Q: What surface does this minibinder cover, and what are the starting sequences?

The target, the lysozyme inhibitor LprI N-terminal domain-containing protein from Xenorhabdus szentirmaii: MNPIKIMLLSSLFLSASTSYAAFNGKEAEQLEIINHHSEIKLKNLQSRKDKSVAHAITLNPENSALIKELEASWDNMIAKKCLLETIESANTDAEIAEKNGCLIKEYEAEAIYFENMLP

The 85-residue starting binder: PSEEEILEEYKDIIEYLKKIVDRLEKYVKASGLSEEKKEELLKKLEELKKALENLYKNPGAASIEADKKAIIAELKAIKAPVDAN

The predicted pose of the binder on its target:
Amino acid sequence: MNPIKIMLLSSLFLSASTSYAAFNGKEAEQLEIINHHSEIKLKNLQSRKDKSVAHAITLNPENSALIKELEASWDNMIAKKCLLETIESANTDAEIAEKNGCLIKEYEAEAIYFENMLP
Amino acid sequence: PSEEEILEEYKDIIEYLKKIVDRLEKYVKASGLSEEKKEELLKKLEELKKALENLYKNPGAASIEADKKAIIAELKAIKAPVDAN
């Protein structure tokens, strides 16, 4: 075993450790901003979806039970799809923003569906 | 709920119904109905749009459910011949 090759590998590990220390300070702040914005946007899309369902029921009250069942089924599908899509980032710093990005996209599609219902 | 909250909800539903009128206008225009029938239905939609604008400017809190129900019934009556085509 070549002792020079072992020393080079050890030096690379020490450099990586130094980079991790510098990384945490600025990257953690940027991640918190990203996560906060994604949480606000998600709450806005959930509110838009809730309003769209209420409007759809107002327009077609005779179908209110079916509309609520579709909403419940759609919300359940969204939760499972977005969990599956982010399973590889689970328990990482990126998980929140990636999951919220998936949820935002899916809730927007659901809101548009109910918004476009005709009488 | 307060009277202010009731009036805010009423204005919200009127704005929503105005959007439904706009969508129905497009639906009628894109249909295979005769030009005479399209003109008839578009005239009814224009009258309904004017009624919605007037209700928005002069909200009557005591008549909210009756006004909503009547407008939705008229929208369904306008849509029905397009669906049948």

A: It covers a target helix bearing Lys51, His55, Thr58 and Leu59, the loop residue Glu62, and the chain's end from Glu115 to Pro119. Binder helices 1 and 3 meet this partly hydrophobic patch, with salt bridges from binder Asp12 to Lys51 and binder Lys76 to Glu62. Every structure and outcome here is computed rather than measured.

Q: Do the first round's edits, Arg23Lys and Tyr27His, make a better binder?

A: No, it is predicted to be about the same, so the starting design stays. On helix 1, Lys23 trades arginine's hydrogen bond to the target's Glu115 backbone for one to Asn116, and His27 keeps tyrosine's contact with target Leu118. Binder Ile20 loses target Pro119, and binder Leu24 loses Leu118, at no evident net cost.

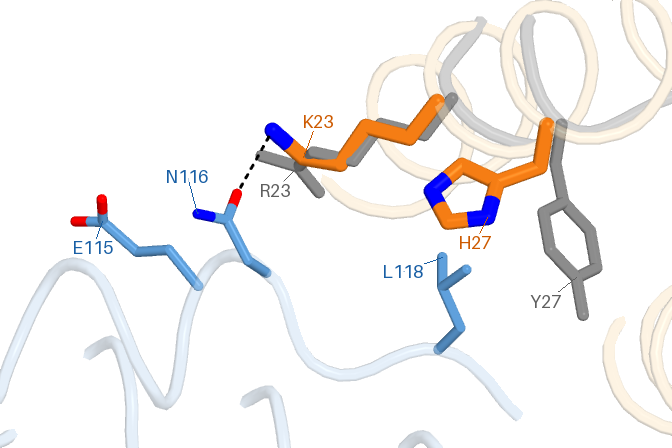
Arg23Lys and Tyr27His near target Glu115, Asn116 and Leu118, with old side chains gray, new ones orange and target residues blue. Only one of the repeated predictions is pictured each time, with dashes for its possible hydrogen bonds; only those that persist from model to model count as bonds in the text.

Q: Would swapping the running best for the Ile13Leu and Tyr16His variant improve it?

A: Yes, a predicted improvement, and both edits carry forward. On helix 1, Leu13 reaches target His55 as well as Thr58, while His16 keeps His55 and exchanges Leu59 for Glu115. Binder Ile20 and Leu75 also gain target Leu118 and Pro119, respectively. Leucine's shape and histidine's smaller polar ring may fit better, but neither can be credited alone.

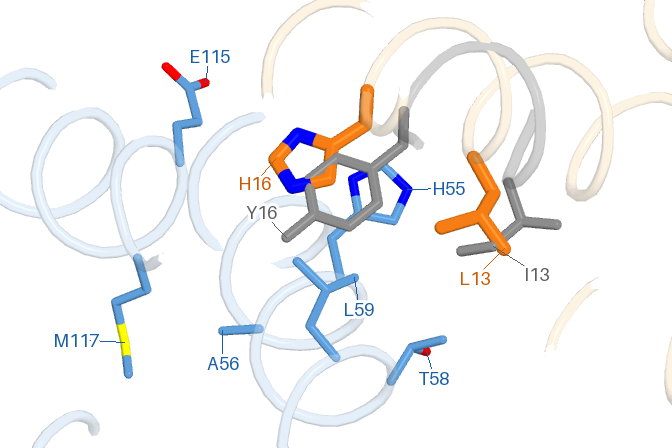
Ile13Leu and Tyr16His near target His55, Thr58, Leu59 and Glu115.

Q: Is binding gained or reduced with His16Phe and Lys79Ile?

A: Predicted binding is sharply reduced, with no reliable placement of the binder. Phenylalanine removes a polar ring beside target His55 and Glu115, and isoleucine's side chain cannot make the hydrogen bond from helix 3 to the target's Pro119 backbone. Either could matter.

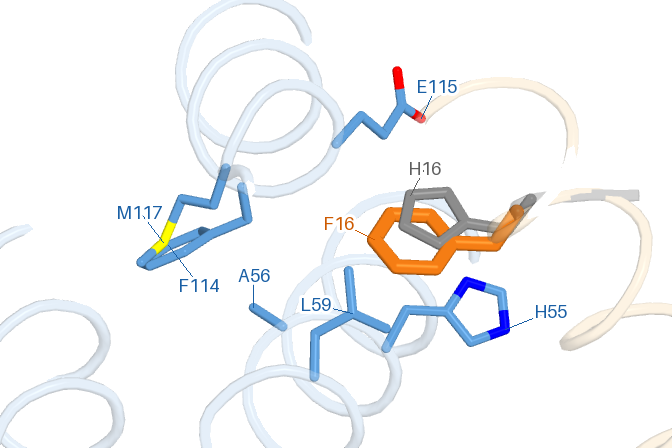
His16Phe, laid onto the earlier design's pose, near target His55, Leu59 and Glu115.

Q: Do Leu13Ala, Ile20Val and Arg23Leu make a better binder?

A: No, a worse one in the prediction. Ala13 loses target His55 and Thr58. Val20 keeps Pro119 but loses Leu59 and Leu118, and Leu23 touches Asn116 and Leu118 without arginine's hydrogen bond. The shorter side chains probably leave helix 1 less snugly seated.

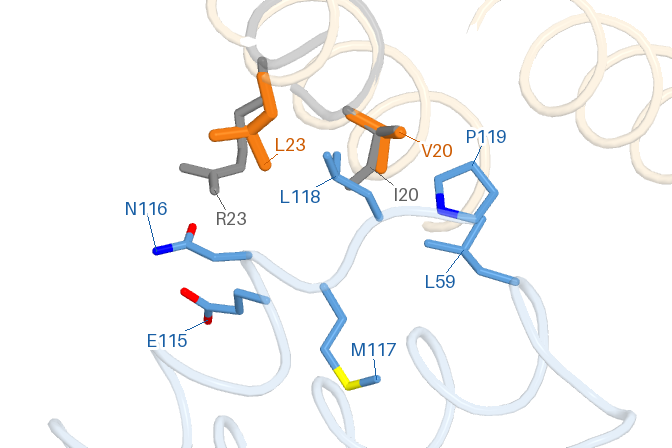
Ile20Val and Arg23Leu near target Leu59, Asn116, Leu118 and Pro119.

Q: Would adopting Leu13Arg, His16Phe and Lys18Ser be an improvement?

A: No, a large predicted setback, and no dependable complex emerges. Arginine may be too long and charged for leucine's place against target His55 and Thr58, and binder His16 is again replaced. Binder Lys18 has no lasting target contact to lose.

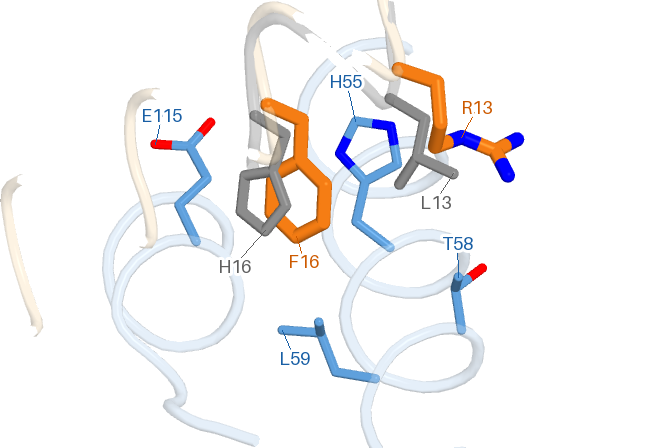
Leu13Arg and His16Phe near target His55, Thr58, Leu59 and Glu115.

Q: Is binding gained or reduced with Arg23Lys, Leu24Val and Lys68Glu?

A: Reduced, by prediction. Lys23 hydrogen-bonds to target Asn116 and reaches Leu118, which Val24, like the leucine, only grazes. Glu68 rests more fully on target Thr58 than lysine does. Binder Tyr27 loses Leu118, a possible cost, but the contacts give no clear explanation.

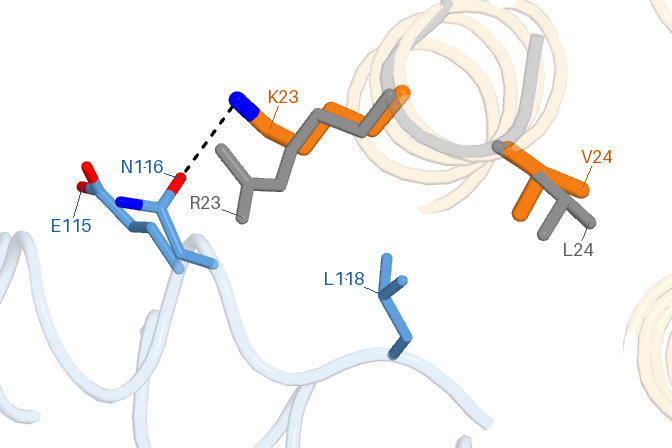
Arg23Lys and Leu24Val near target Glu115, Asn116 and Leu118.

Q: Do Leu13Ile, Arg23Lys and Ile72Arg make a better binder?

A: No, it is modelled as far worse. On helix 3, Ile72 lies against target Thr58 and Leu59. Arginine gives up Thr58, reaches Pro61 and forms a salt bridge with Glu62. Ile13 only brushes target His55 and Thr58, while Lys23 bonds to Asn116. The new charge pair apparently cannot offset the lost packing.

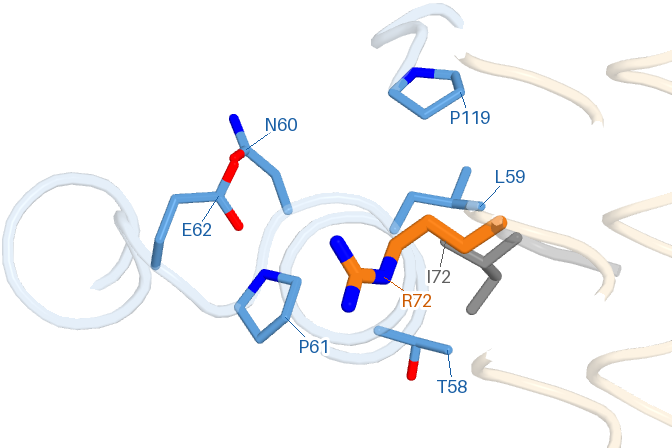
Ile72Arg near target Thr58, Leu59, Pro61 and Glu62.

Q: Would the His16Phe and Leu24Phe variant improve on the running best?

A: No, a large computed setback. Phe16 adds target Leu59 to histidine's partners, and Phe24 goes from a glancing touch to lying against Leu118 and Pro119. However, binder Ile20 loses Pro119, and binder Lys76 loses its salt bridge to Glu62. The bulkier rings may disturb the surrounding fit.

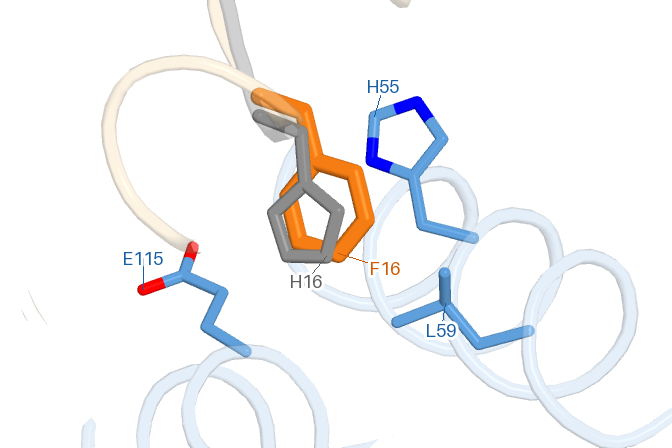
His16Phe near target His55, Leu59 and Glu115.

Q: Is binding gained or reduced with Asp12Glu and Leu13Val?

A: Greatly reduced in the prediction. Glu12 preserves the salt bridge to target Lys51, whereas Val13 loses His55 and Thr58. That suggests valine is too short, though the longer acid may also contribute.

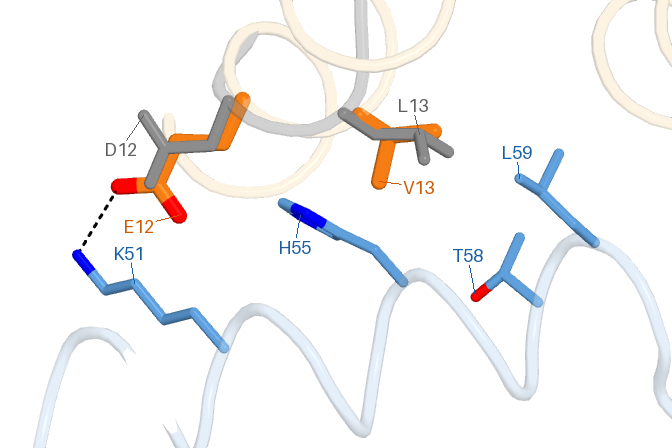
Asp12Glu and Leu13Val near target Lys51, His55 and Thr58.

Q: Do Leu13Ser and Ile20Tyr make a better binder?

A: No, a far worse one is predicted. Small, polar Ser13 loses target Thr58 and scarcely meets His55. Tyr20 keeps Leu59 and Leu118 but loses Pro119, as do binder Leu75 and Lys76. Tyrosine's bulk may be displacing helix 3.

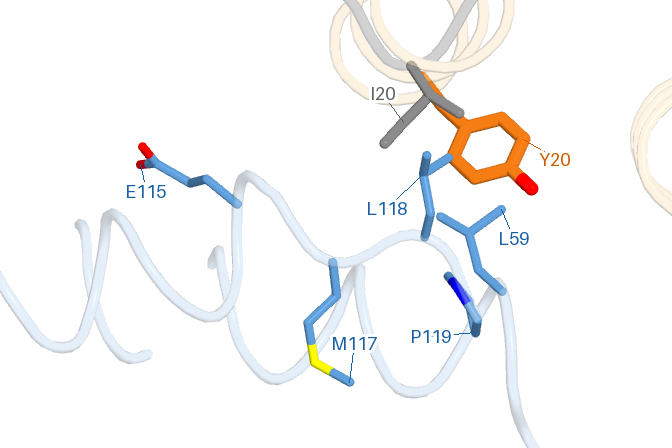
Ile20Tyr near target Leu59, Leu118 and Pro119.

Q: Would switching to Tyr27Trp and Lys76Trp be an improvement?

A: No, a large modelled setback. Trp27 sits on target Leu118, as tyrosine does. Trp76 keeps Pro119, touches Asn60 and hydrogen-bonds to the Leu59 backbone, but forfeits the Glu62 salt bridge. Binder Arg23 also leaves target Asn116. These losses plausibly outweigh the new contacts.

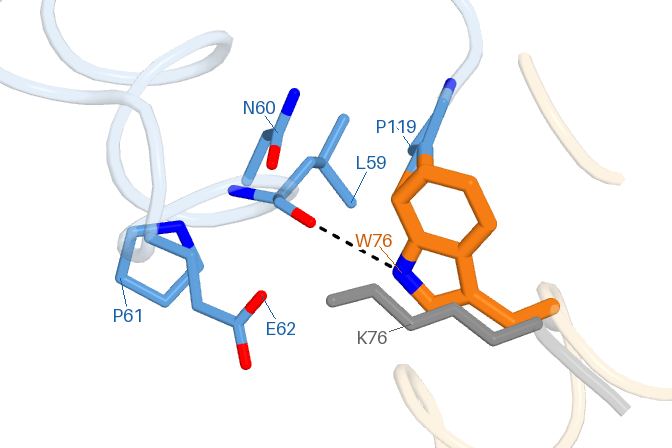
Lys76Trp near target Leu59, Asn60, Glu62 and Pro119.

Q: Is binding gained or reduced with Leu75Arg and Lys76Glu?

A: Expected binding falls steeply, and the binder's position becomes uncertain. Glu76 would probably repel target Glu62, lysine's partner, and Arg75 puts a charge where leucine meets the nonpolar ring of target Pro119.

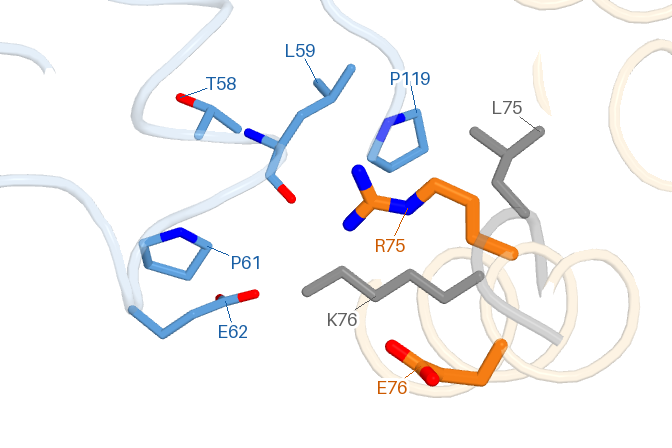
Leu75Arg and Lys76Glu, laid onto the earlier design's pose, near target Glu62 and Pro119.

Q: Do Arg23Lys, Glu36Ala and Lys68Ile make a better binder?

A: Yes, they are predicted to, and this becomes the running best. Like arginine, Lys23 hydrogen-bonds to target Asn116, and it adds Leu118. Position 36, on helix 2, has no stable target contact before or after, and Ile68 drops lysine's faint touch on Thr58. Binder Ile72 loses Thr58 too, and Leu75 loosens from target Pro119. The contacts hardly explain the gain, and Arg23Lys also appears in tied and losing rounds, so no single edit earns the credit.

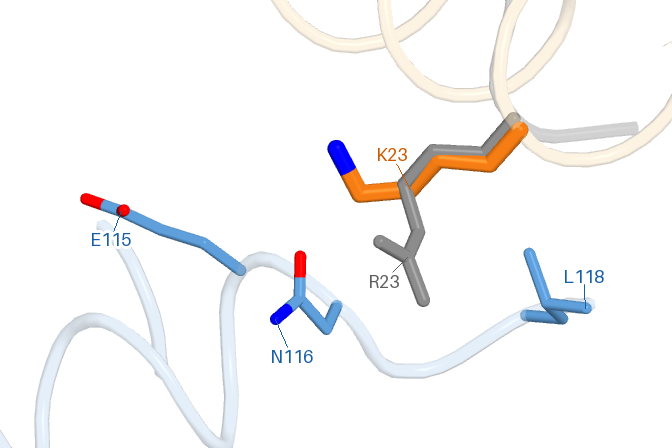
Arg23Lys near target Glu115, Asn116 and Leu118.

Q: Would Asp12Gln and His16Leu improve on this running best?

A: No, a large predicted setback, without a trustworthy bound arrangement. Neutral glutamine cannot keep the salt bridge to target Lys51, and leucine removes the polar ring beside His55 and Glu115. Both are plausible causes.

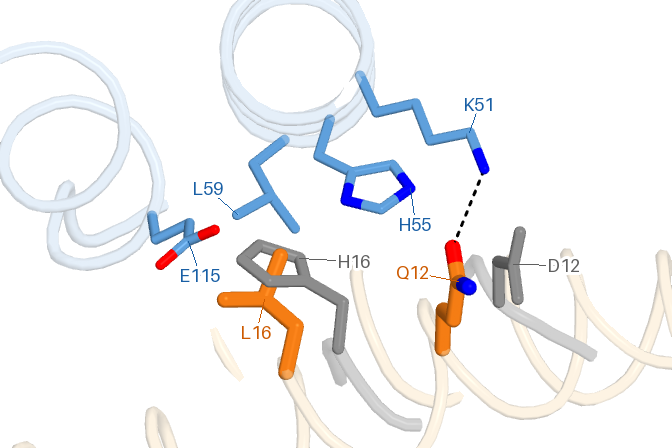
Asp12Gln and His16Leu near target Lys51, His55 and Glu115.

Q: Is binding gained or reduced with Ile72Met and Leu75Tyr?

A: Reduced, as modelled. Met72 keeps target Leu59 and adds Pro119, which Tyr75 meets more fully than leucine does. Yet binder Ile20 loses Leu59, binder Leu24 loses Leu118, and binder Lys76 loses a hydrogen bond to the Leu59 backbone. The new helix 3 side chains may crowd their neighbours.

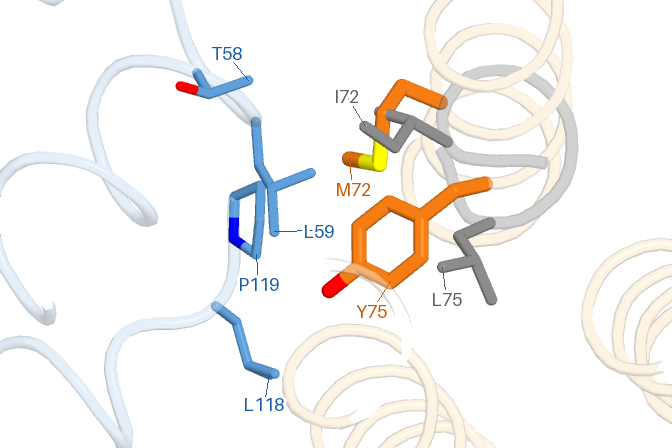
Ile72Met and Leu75Tyr near target Leu59, Leu118 and Pro119.

Q: Do Leu75Phe and Lys79Trp make a better binder?

A: No, the prediction is far worse and offers no convincing placement. Leu75 only skims target Pro119, while Lys79 lies on Leu118 and bonds to the Pro119 backbone. Large aromatic rings may not fit around this end of the target.

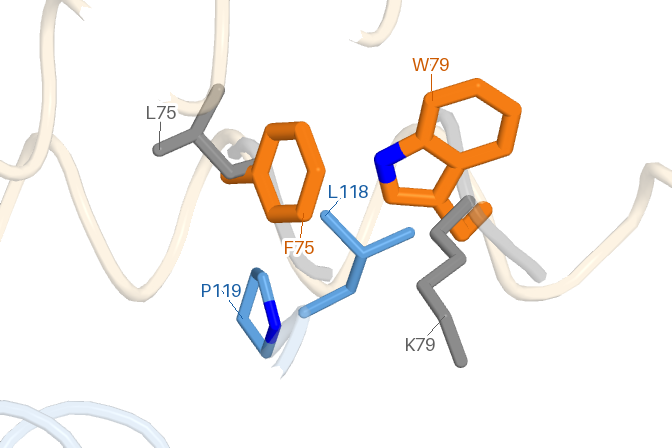
Leu75Phe and Lys79Trp, laid onto the earlier design's pose, near target Leu118 and Pro119.

Q: Which design is best overall?

A: The one carrying Ile13Leu, Tyr16His, Arg23Lys, Glu36Ala and Lys68Ile. It is predicted to bind far better than the start, with a confidently modelled interface.

Its sequence: PSEEEILEEYKDLIEHLKKIVDKLEKYVKASGLSEAKKEELLKKLEELKKALENLYKNPGAASIEADIKAIIAELKAIKAPVDAN

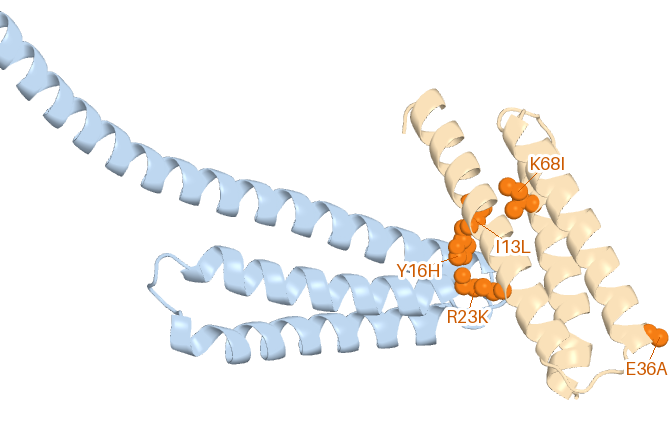
The whole final complex, with the target pale blue, the binder pale orange and side chains that differ from the start as orange spheres.

Q: What does this target want from a binder?

A: The predictions favor medium-sized hydrophobic side chains on its nonpolar patch: binder Leu13 against target His55 and Thr58, Ile20 across Leu59, Leu118 and Pro119, and Ile72 on Leu59. Binder Leu24 and Tyr27 further cover Leu118.

Around these, they favor polar partners: binder Asp12 for target Lys51, His16 for His55 and Glu115, Lys23 for Asn116, Lys76 for Glu62, and Lys79 for the Pro119 backbone.

They disfavor shrinking or charging binder position 13, making 16 purely hydrophobic, removing the salt bridges, and adding aromatic bulk at 20, 24, 75, 76 or 79, even when it creates contacts. Because every round combines edits, these preferences for individual positions remain inferences.